Student: What stands out on this target, a bacterial transposase, is a methionine on one of its helices, with several binder side chains resting against it. Here are the two sequences.
Target: MIASGVVVYVSCQPVDFRKGAASLMALVRDGGLDPFNGALYVFRSKRADRIRIVWWDGSGVCLYSKTLEDQGFCWPGISTARIRLDHSQLMALLAGMDWKKIRPAKVRRPLLTG
Starting binder: MSKEERRRRIERMRRRTLRRFKFSINYLDRKIRRAKRRGKDYEYLEYLRAYFEYFREYLKTAPLSDVSKVRTVYNMLIAQLRANQ

Co-folded model of the target and the binder:
Amino acid sequence: MIASGVVVYVSCQPVDFRKGAASLMALVRDGGLDPFNGALYVFRSKRADRIRIVWWDGSGVCLYSKTLEDQGFCWPGISTARIRLDHSQLMALLAGMDWKKIRPAKVRRPLLTG
Amino acid sequence: MSKEERRRRIERMRRRTLRRFKFSINYLDRKIRRAKRRGKDYEYLEYLRAYFEYFREYLKTAPLSDVSKVRTVYNMLIAQLRANQ
């Protein structure tokens, strides 16, 4: 289950999807981000119809994979190394929509109180 | 299939999906009211409701090419709601 309300990063350069989840997490670290901060890290393949998302859930590395049947995902341009999405834009991306036309929903996940 | 027949099929999908959004929002409204009365946590339900409401509004005027995709978003939201129960 992909968590909602967390930070979402999309790596705009394609990666080889023969890499496993651990290798994708290493790419996060090598790119200067913390793979264990709970953010969702979205990767694309050279084929536009495949997506992978990796994240740390507190106990392990999680991997989500999807292939669209009849189209490719609407990917950002490759001139940017990484972009952030909000959760509504991520859901649009995963559904094969043009996420750029989706305004971020003004929704705040409740903070846990100590 | 003619273009007109394809258009009518997609518009029927839009109407059906809008009804599903409406039923889910009504369900969430009832659950939220009940949680508020009992002093229980309702904030996650309001969080989900906001996403249901956003995509319902988008679907009302979405281009034909997006109708089935918004239905996919609806199914993602339902899965999140079921995981919370």
Which methionine is it, and how is a change judged?

Tutor: It is the target's M91. Binder residues Y51, on helix 2, and V73, M76 and L77, on helix 3, all lie against it. Nearby, the target offers greasy M97 and I102 as well as polar or charged H87, K101 and R109. All structures and binding outcomes discussed here are computed, not measured. Each variant is compared with the template, the best design so far, and replaces it only if predicted to be better.

Student: Start with K69→F. What does that lysine do?

Tutor: K69, on binder helix 3, lies against the target's G96 and M97 and hydrogen-bonds to the backbone of G96. The change is expected to reduce affinity greatly, so the template stays. The model gives no reliable placement for F69. A likely factor is that phenylalanine's side chain cannot form a hydrogen bond like lysine's.

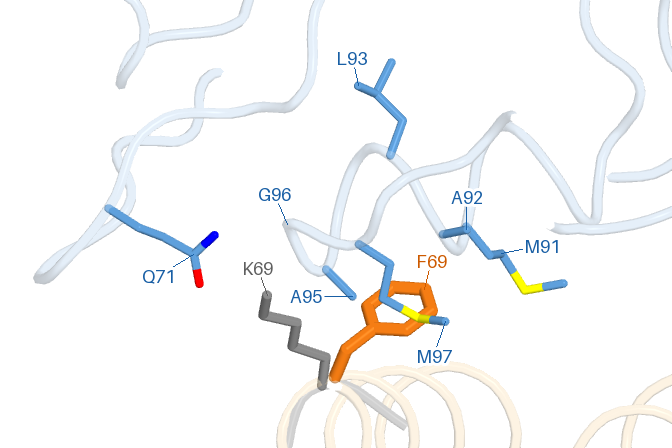
K69→F laid onto the earlier design's pose, with the old side chain gray, the new one orange and target residues including G96 and M97 blue. Dashes in these pictures mark polar contacts in a single prediction; a bond that most other predictions lack is treated as absent in the text.

Student: Next, three changes together: A50→G, Y58→F and K69→D.

Tutor: On helix 2, A50 rests on the target's V107 and Y58 on M97 and I102; K69 is the lysine at G96. A large loss is predicted: the trio is expected to reduce affinity, and the template is unchanged. With no dependable pose, the blame can't be divided. Aspartate does reverse the charge at 69, which may contribute.

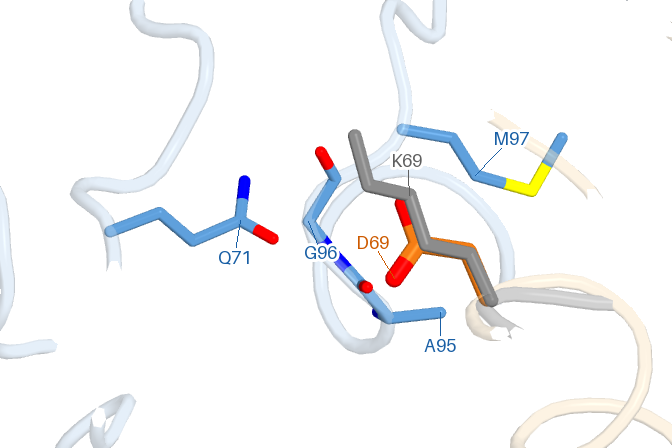
K69→D laid onto the earlier design's pose, near the target's G96 and M97.

Student: What about V73→M with Q80→E, both on helix 3?

Tutor: V73 sits against the target's M91, and Q80 hydrogen-bonds to H87. Together the changes are expected to reduce affinity, again by a wide margin, and the template stands. The new contacts are too uncertain to read. Methionine is bulkier than valine and might crowd M91, but this variant doesn't isolate it.

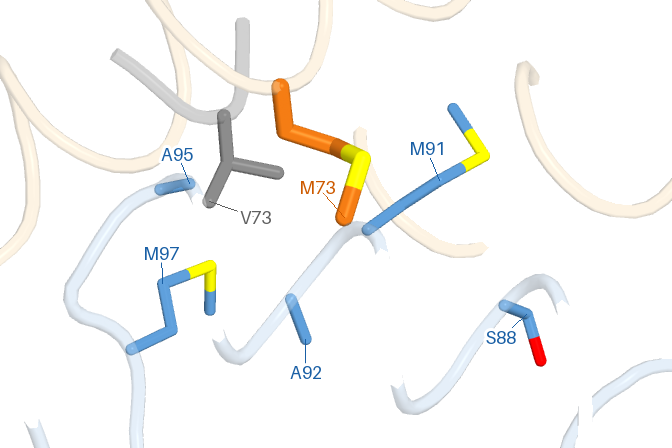
V73→M beside target residues including M91 and M97.

Student: Then Y47→Q with V70→W?

Tutor: Y47, on helix 2, touches the target's G5, V107, R108 and R109 and hydrogen-bonds to the backbone of G5. V70, on helix 3, touches M97. This pair is expected to reduce affinity, though less drastically, and isn't kept. The pose is unreliable, so the contacts don't explain the loss; glutamine does give up tyrosine's aromatic ring.

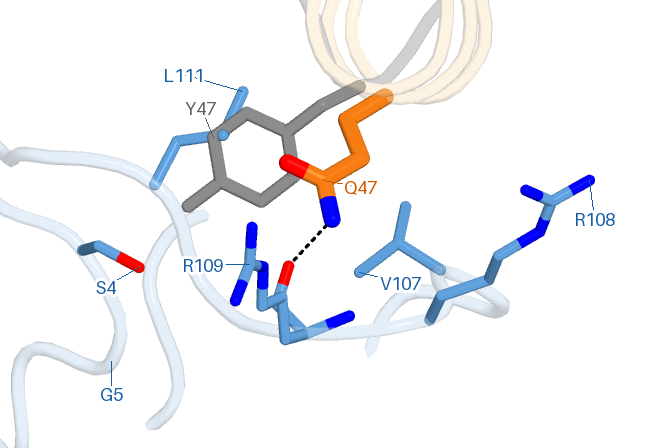
Y47→Q near target residues including G5, V107 and R109.

Student: Now A50→Y, F55→L and A79→E. Does more bulk at 50 help?

Tutor: A50 rests on the target's V107, F55 on S88, and A79 only grazes M1. The combination is expected to reduce affinity strongly, so the template holds. No trustworthy placement emerges, and bulk at 50 can't be judged separately. Leucine is smaller than phenylalanine and not aromatic, one possible weakness.

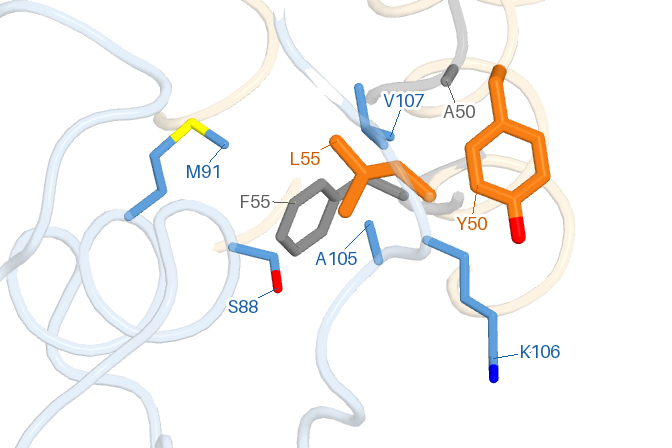
A50→Y and F55→L laid onto the earlier design's pose, near the target's S88, M91 and V107.

Student: F55→Y, Q80→G and A83→G come as a set.

Tutor: Before the change, F55 touches the target's S88, Q80 hydrogen-bonds to H87, and A83, on helix 3, touches M1. The set is expected to reduce affinity by a plain margin, and the template remains. Its pose is unclear. Glycine has no side chain to replace glutamine's hydrogen bond, but that needn't be the whole cause.

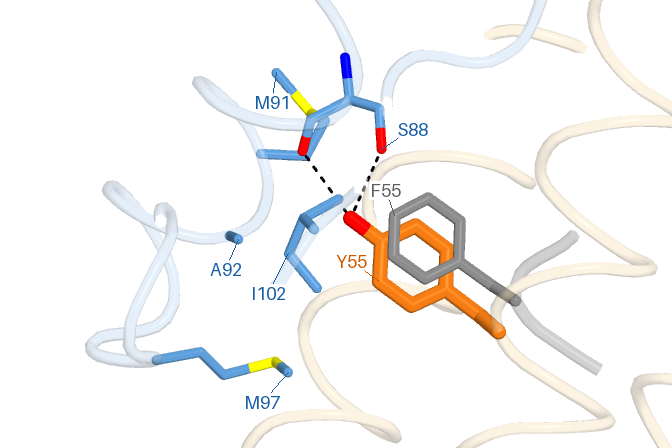
F55→Y near target residues including S88, M97 and I102.

Student: And V73→L with Q80→H?

Tutor: The old residues are the valine at the target's M91 and the glutamine bonded to H87. Affinity is expected to be reduced greatly, and the template keeps its place. Once more, the new contacts can't be trusted. Leucine, like methionine, is larger than valine, so crowding remains possible but unproven.

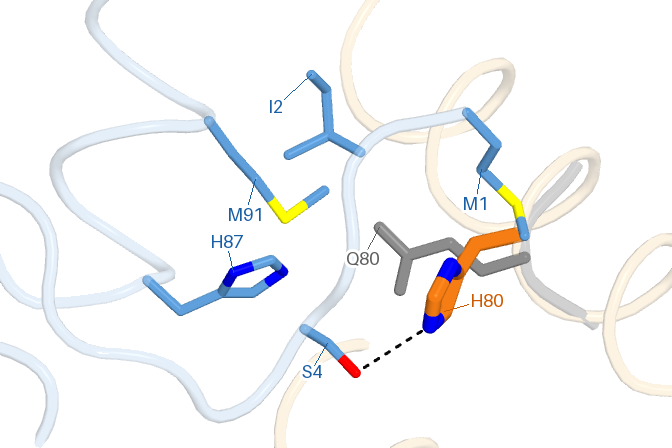
Q80→H near target residues including S4, H87 and M91.

Student: Y51→S with Q80→E removes a big ring. What then?

Tutor: Y51 lies against the target's H87, S88, M91 and V107, while Q80 hydrogen-bonds to H87. Even so, the pair is expected to enhance affinity, and both changes enter the template. S51 now hydrogen-bonds to H87 and S88; E80 bonds to H87 and to S4, including its backbone. Polar side chains plausibly suit this polar patch, though neither change is isolated.

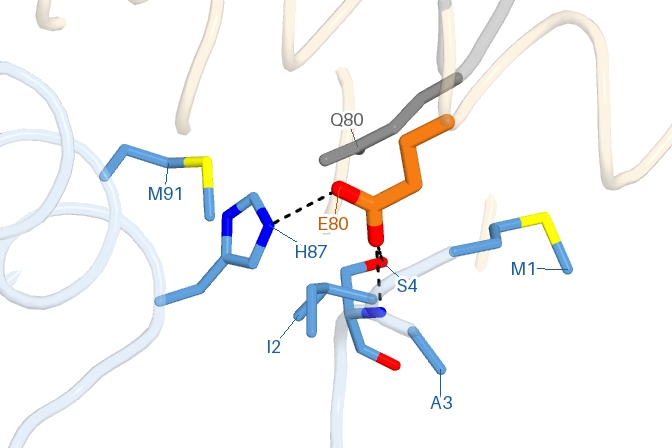
Q80→E near target residues including S4 and H87.

Student: On that template, try F55→L alone.

Tutor: F55 now touches the target's S88, M91, M97 and I102. The single change is expected to reduce affinity by a large amount, so F55 stays. L55 keeps only I102. The smaller, non-aromatic side chain probably covers too little of this greasy surface.

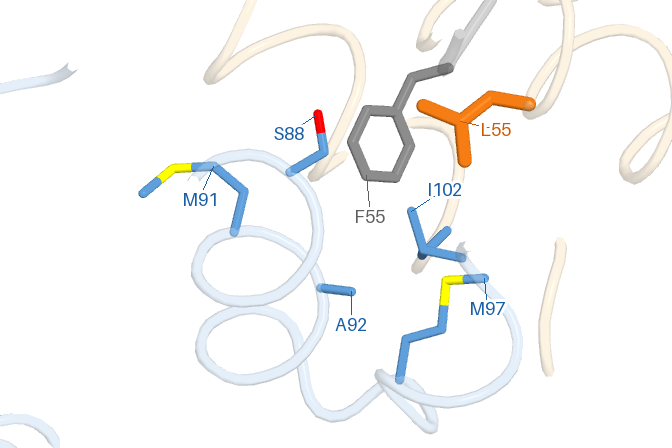
F55→L near target residues including M91, M97 and I102.

Student: Next, E46→N, L48→Y and A50→W, all on helix 2.

Tutor: E46 barely meets the target's V107 and L48 barely meets S4, while A50 rests on V107. The trio is expected to enhance affinity, and all three changes join the template. Y48 hydrogen-bonds to R109, W50 covers A105 and V107, and N46 makes no steady contact. Tryptophan's larger greasy surface is a likely help, but the credit is shared.

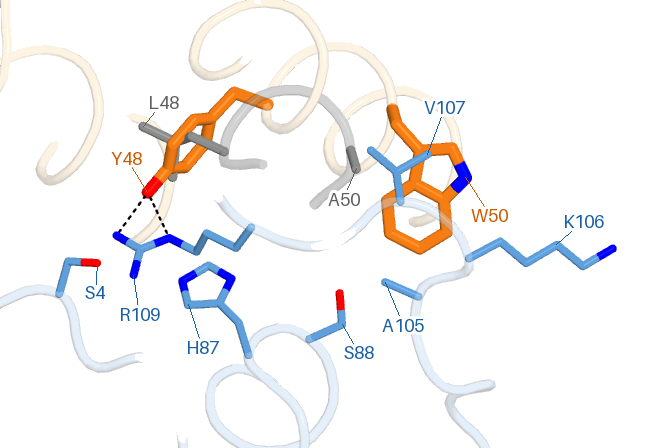
L48→Y and A50→W near target residues including A105, V107 and R109.

Student: Then W50→K with E80→L: a charge added, a charge removed.

Tutor: W50 lies on the target's A105 and V107. E80 hydrogen-bonds to H87 and forms a salt bridge with R109. Affinity is expected to be sharply reduced, and the template is retained. K50 finds no steady contact, while L80 touches M1 and M91. Leucine cannot replace glutamate's charge, though the loss may come from either position.

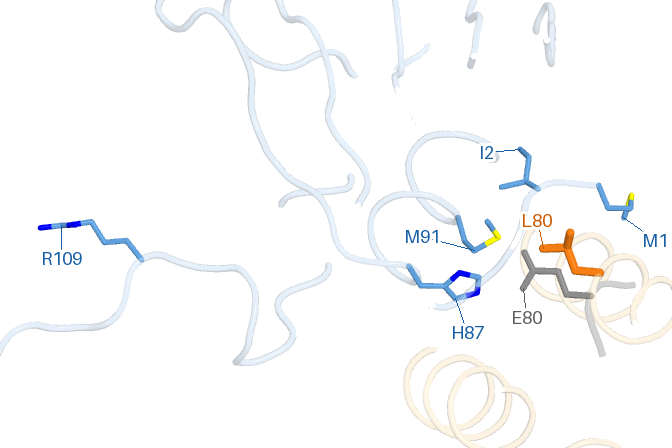
E80→L near target residues including M1, H87, M91 and R109.

Student: Y48→K, Y54→R and M76→Q?

Tutor: Y48 hydrogen-bonds to the target's R109. Y54, on helix 2, touches I102 and R103 and bonds to R103's backbone. M76, on helix 3, touches M91, L94 and A95. These changes are expected to reduce affinity markedly, leaving the template alone. R54 gains a salt bridge with D86, but K48 loses its contact, Q76 keeps only M91, and the binder's D66 loses its salt bridge with K101. Polar glutamine probably suits greasy neighbors less well; no single culprit is shown.

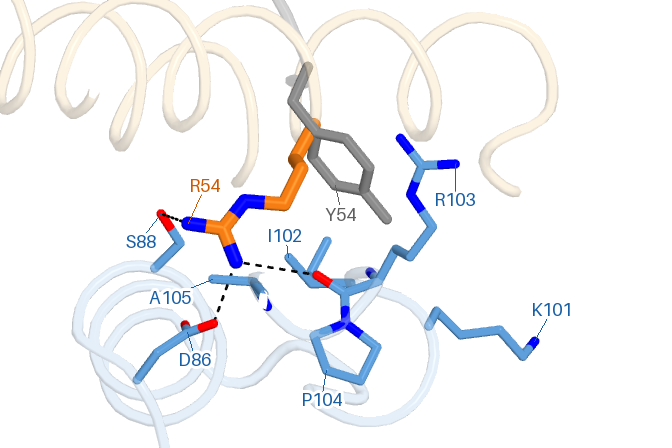
Y54→R near target residues including D86, I102 and R103.

Student: Y47→V, on its own?

Tutor: In this template Y47 hydrogen-bonds to the target's H87 and also touches R108, R109 and P110. Valine is expected to reduce affinity, so tyrosine stays. V47 only brushes R108, and W50 loses V107. The smaller side chain, with no hydrogen-bonding group, likely explains much of it.

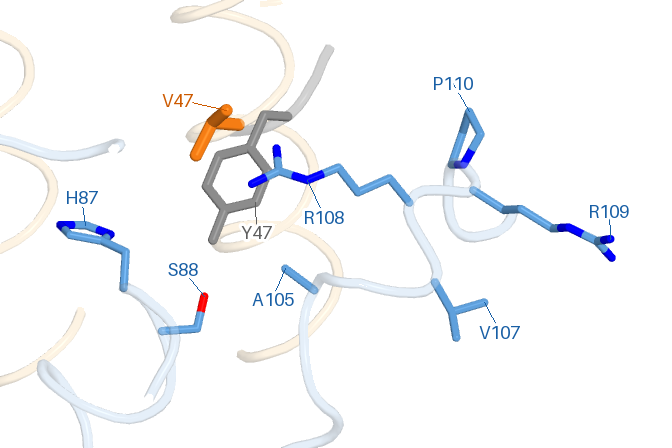
Y47→V near target residues including H87, R108 and P110.

Student: E43→D keeps the charge. Does the shorter side chain matter?

Tutor: E43, on helix 2, touches the target's P110. The change is expected to leave affinity about the same, so the template isn't updated. D43 still touches P110, and the matching charge may be why little shifts.

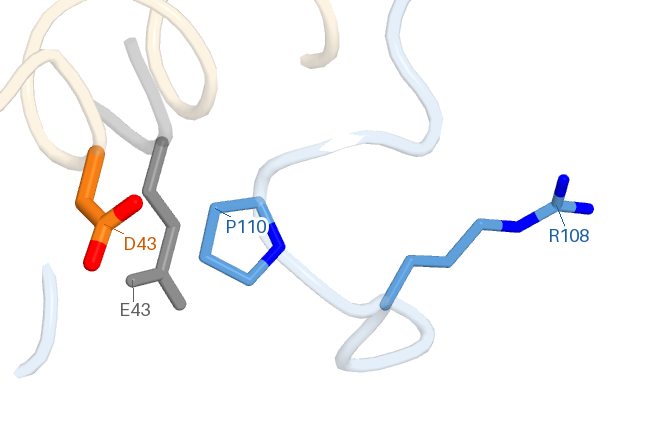
E43→D near the target's R108 and P110.

Student: Does F55→L behave differently on this newer template?

Tutor: Here F55 touches the target's S88 and I102. Leucine is again expected to reduce affinity greatly and is not kept. L55 holds only I102, the pose shifts, and W50 loses V107. Lost size and aromaticity remain the likely reason.

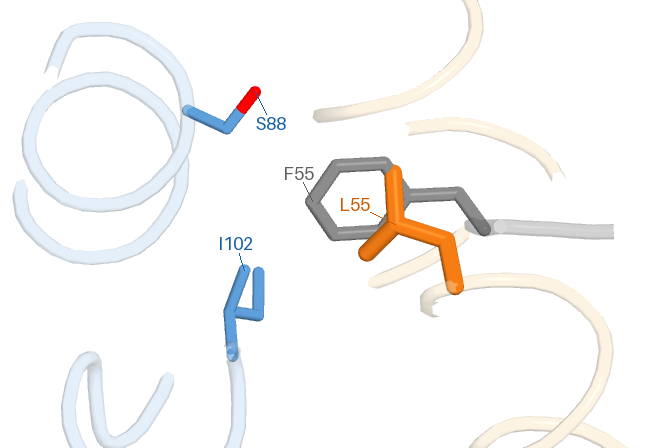
F55→L near the target's S88 and I102.

Student: And F55→W, going larger?

Tutor: From the same S88 and I102 contacts, tryptophan is expected to enhance affinity, and it enters the template. W55 keeps both and adds the target's A92 and M97. Its larger aromatic surface probably covers more of this greasy patch.

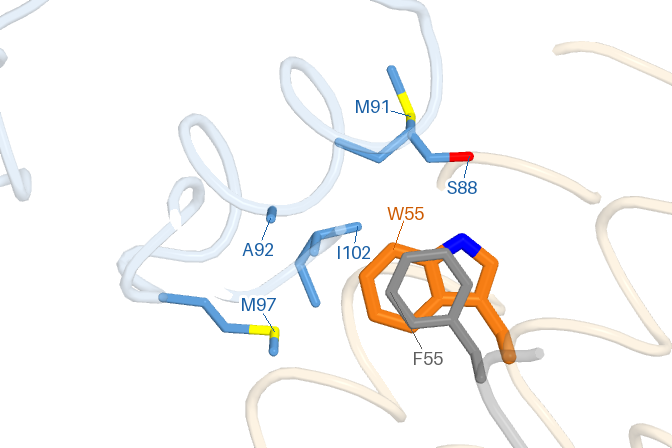
F55→W near target residues including S88, A92, M97 and I102.

Student: So which design is best overall?

Tutor: This last one, carrying N46, Y48, W50, S51, W55 and E80. It is expected to enhance affinity greatly over the starting design, and its modelled interface is confident.
Final binder: MSKEERRRRIERMRRRTLRRFKFSINYLDRKIRRAKRRGKDYEYLNYYRWSFEYWREYLKTAPLSDVSKVRTVYNMLIAELRANQ

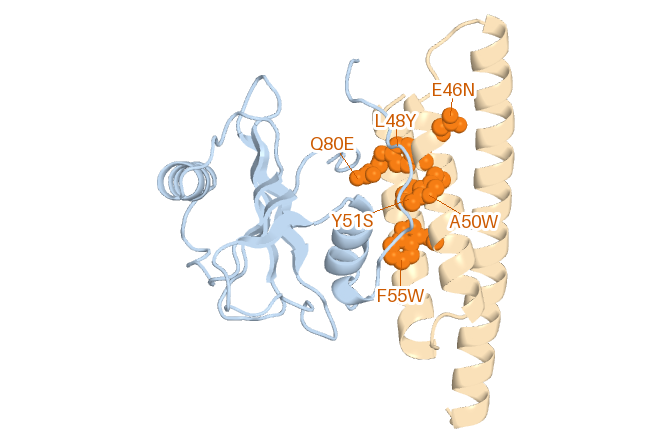
The whole final complex, with the target pale blue, the binder pale orange and the side chains that differ from the start shown as orange spheres.

Student: What does this target want from a binder, then?

Tutor: The predictions favor a large aromatic at 55, best as tryptophan, over the target's S88, A92, M97 and I102; leucine alone fails there twice. They favor tyrosine at 47, near H87, where valine alone does worse, and lysine at 69, beside G96 and M97, where phenylalanine alone does much worse.

Other lessons are less certain because changes came together. Tryptophan at 50 suits P104 and V107, while glycine, tyrosine and lysine there appear only in losing groups. Glutamate at 80 can bond to H87, yet it loses beside V73→M and wins beside Y51→S. Valine at 73 and methionine at 76 look worth keeping against M91, as does tyrosine at 54 near I102 and R103. D66 pairs with K101 but is never changed itself. S51 makes no listed contact in the final model, so its value is unclear, and 43 tolerates either acid.

What to avoid, on these predictions, is shrinking the aromatics at 47 and 55 or giving up the lysine at 69. Placing polar side chains against the greasy M91 and L94 also looks risky, though that is less firmly shown.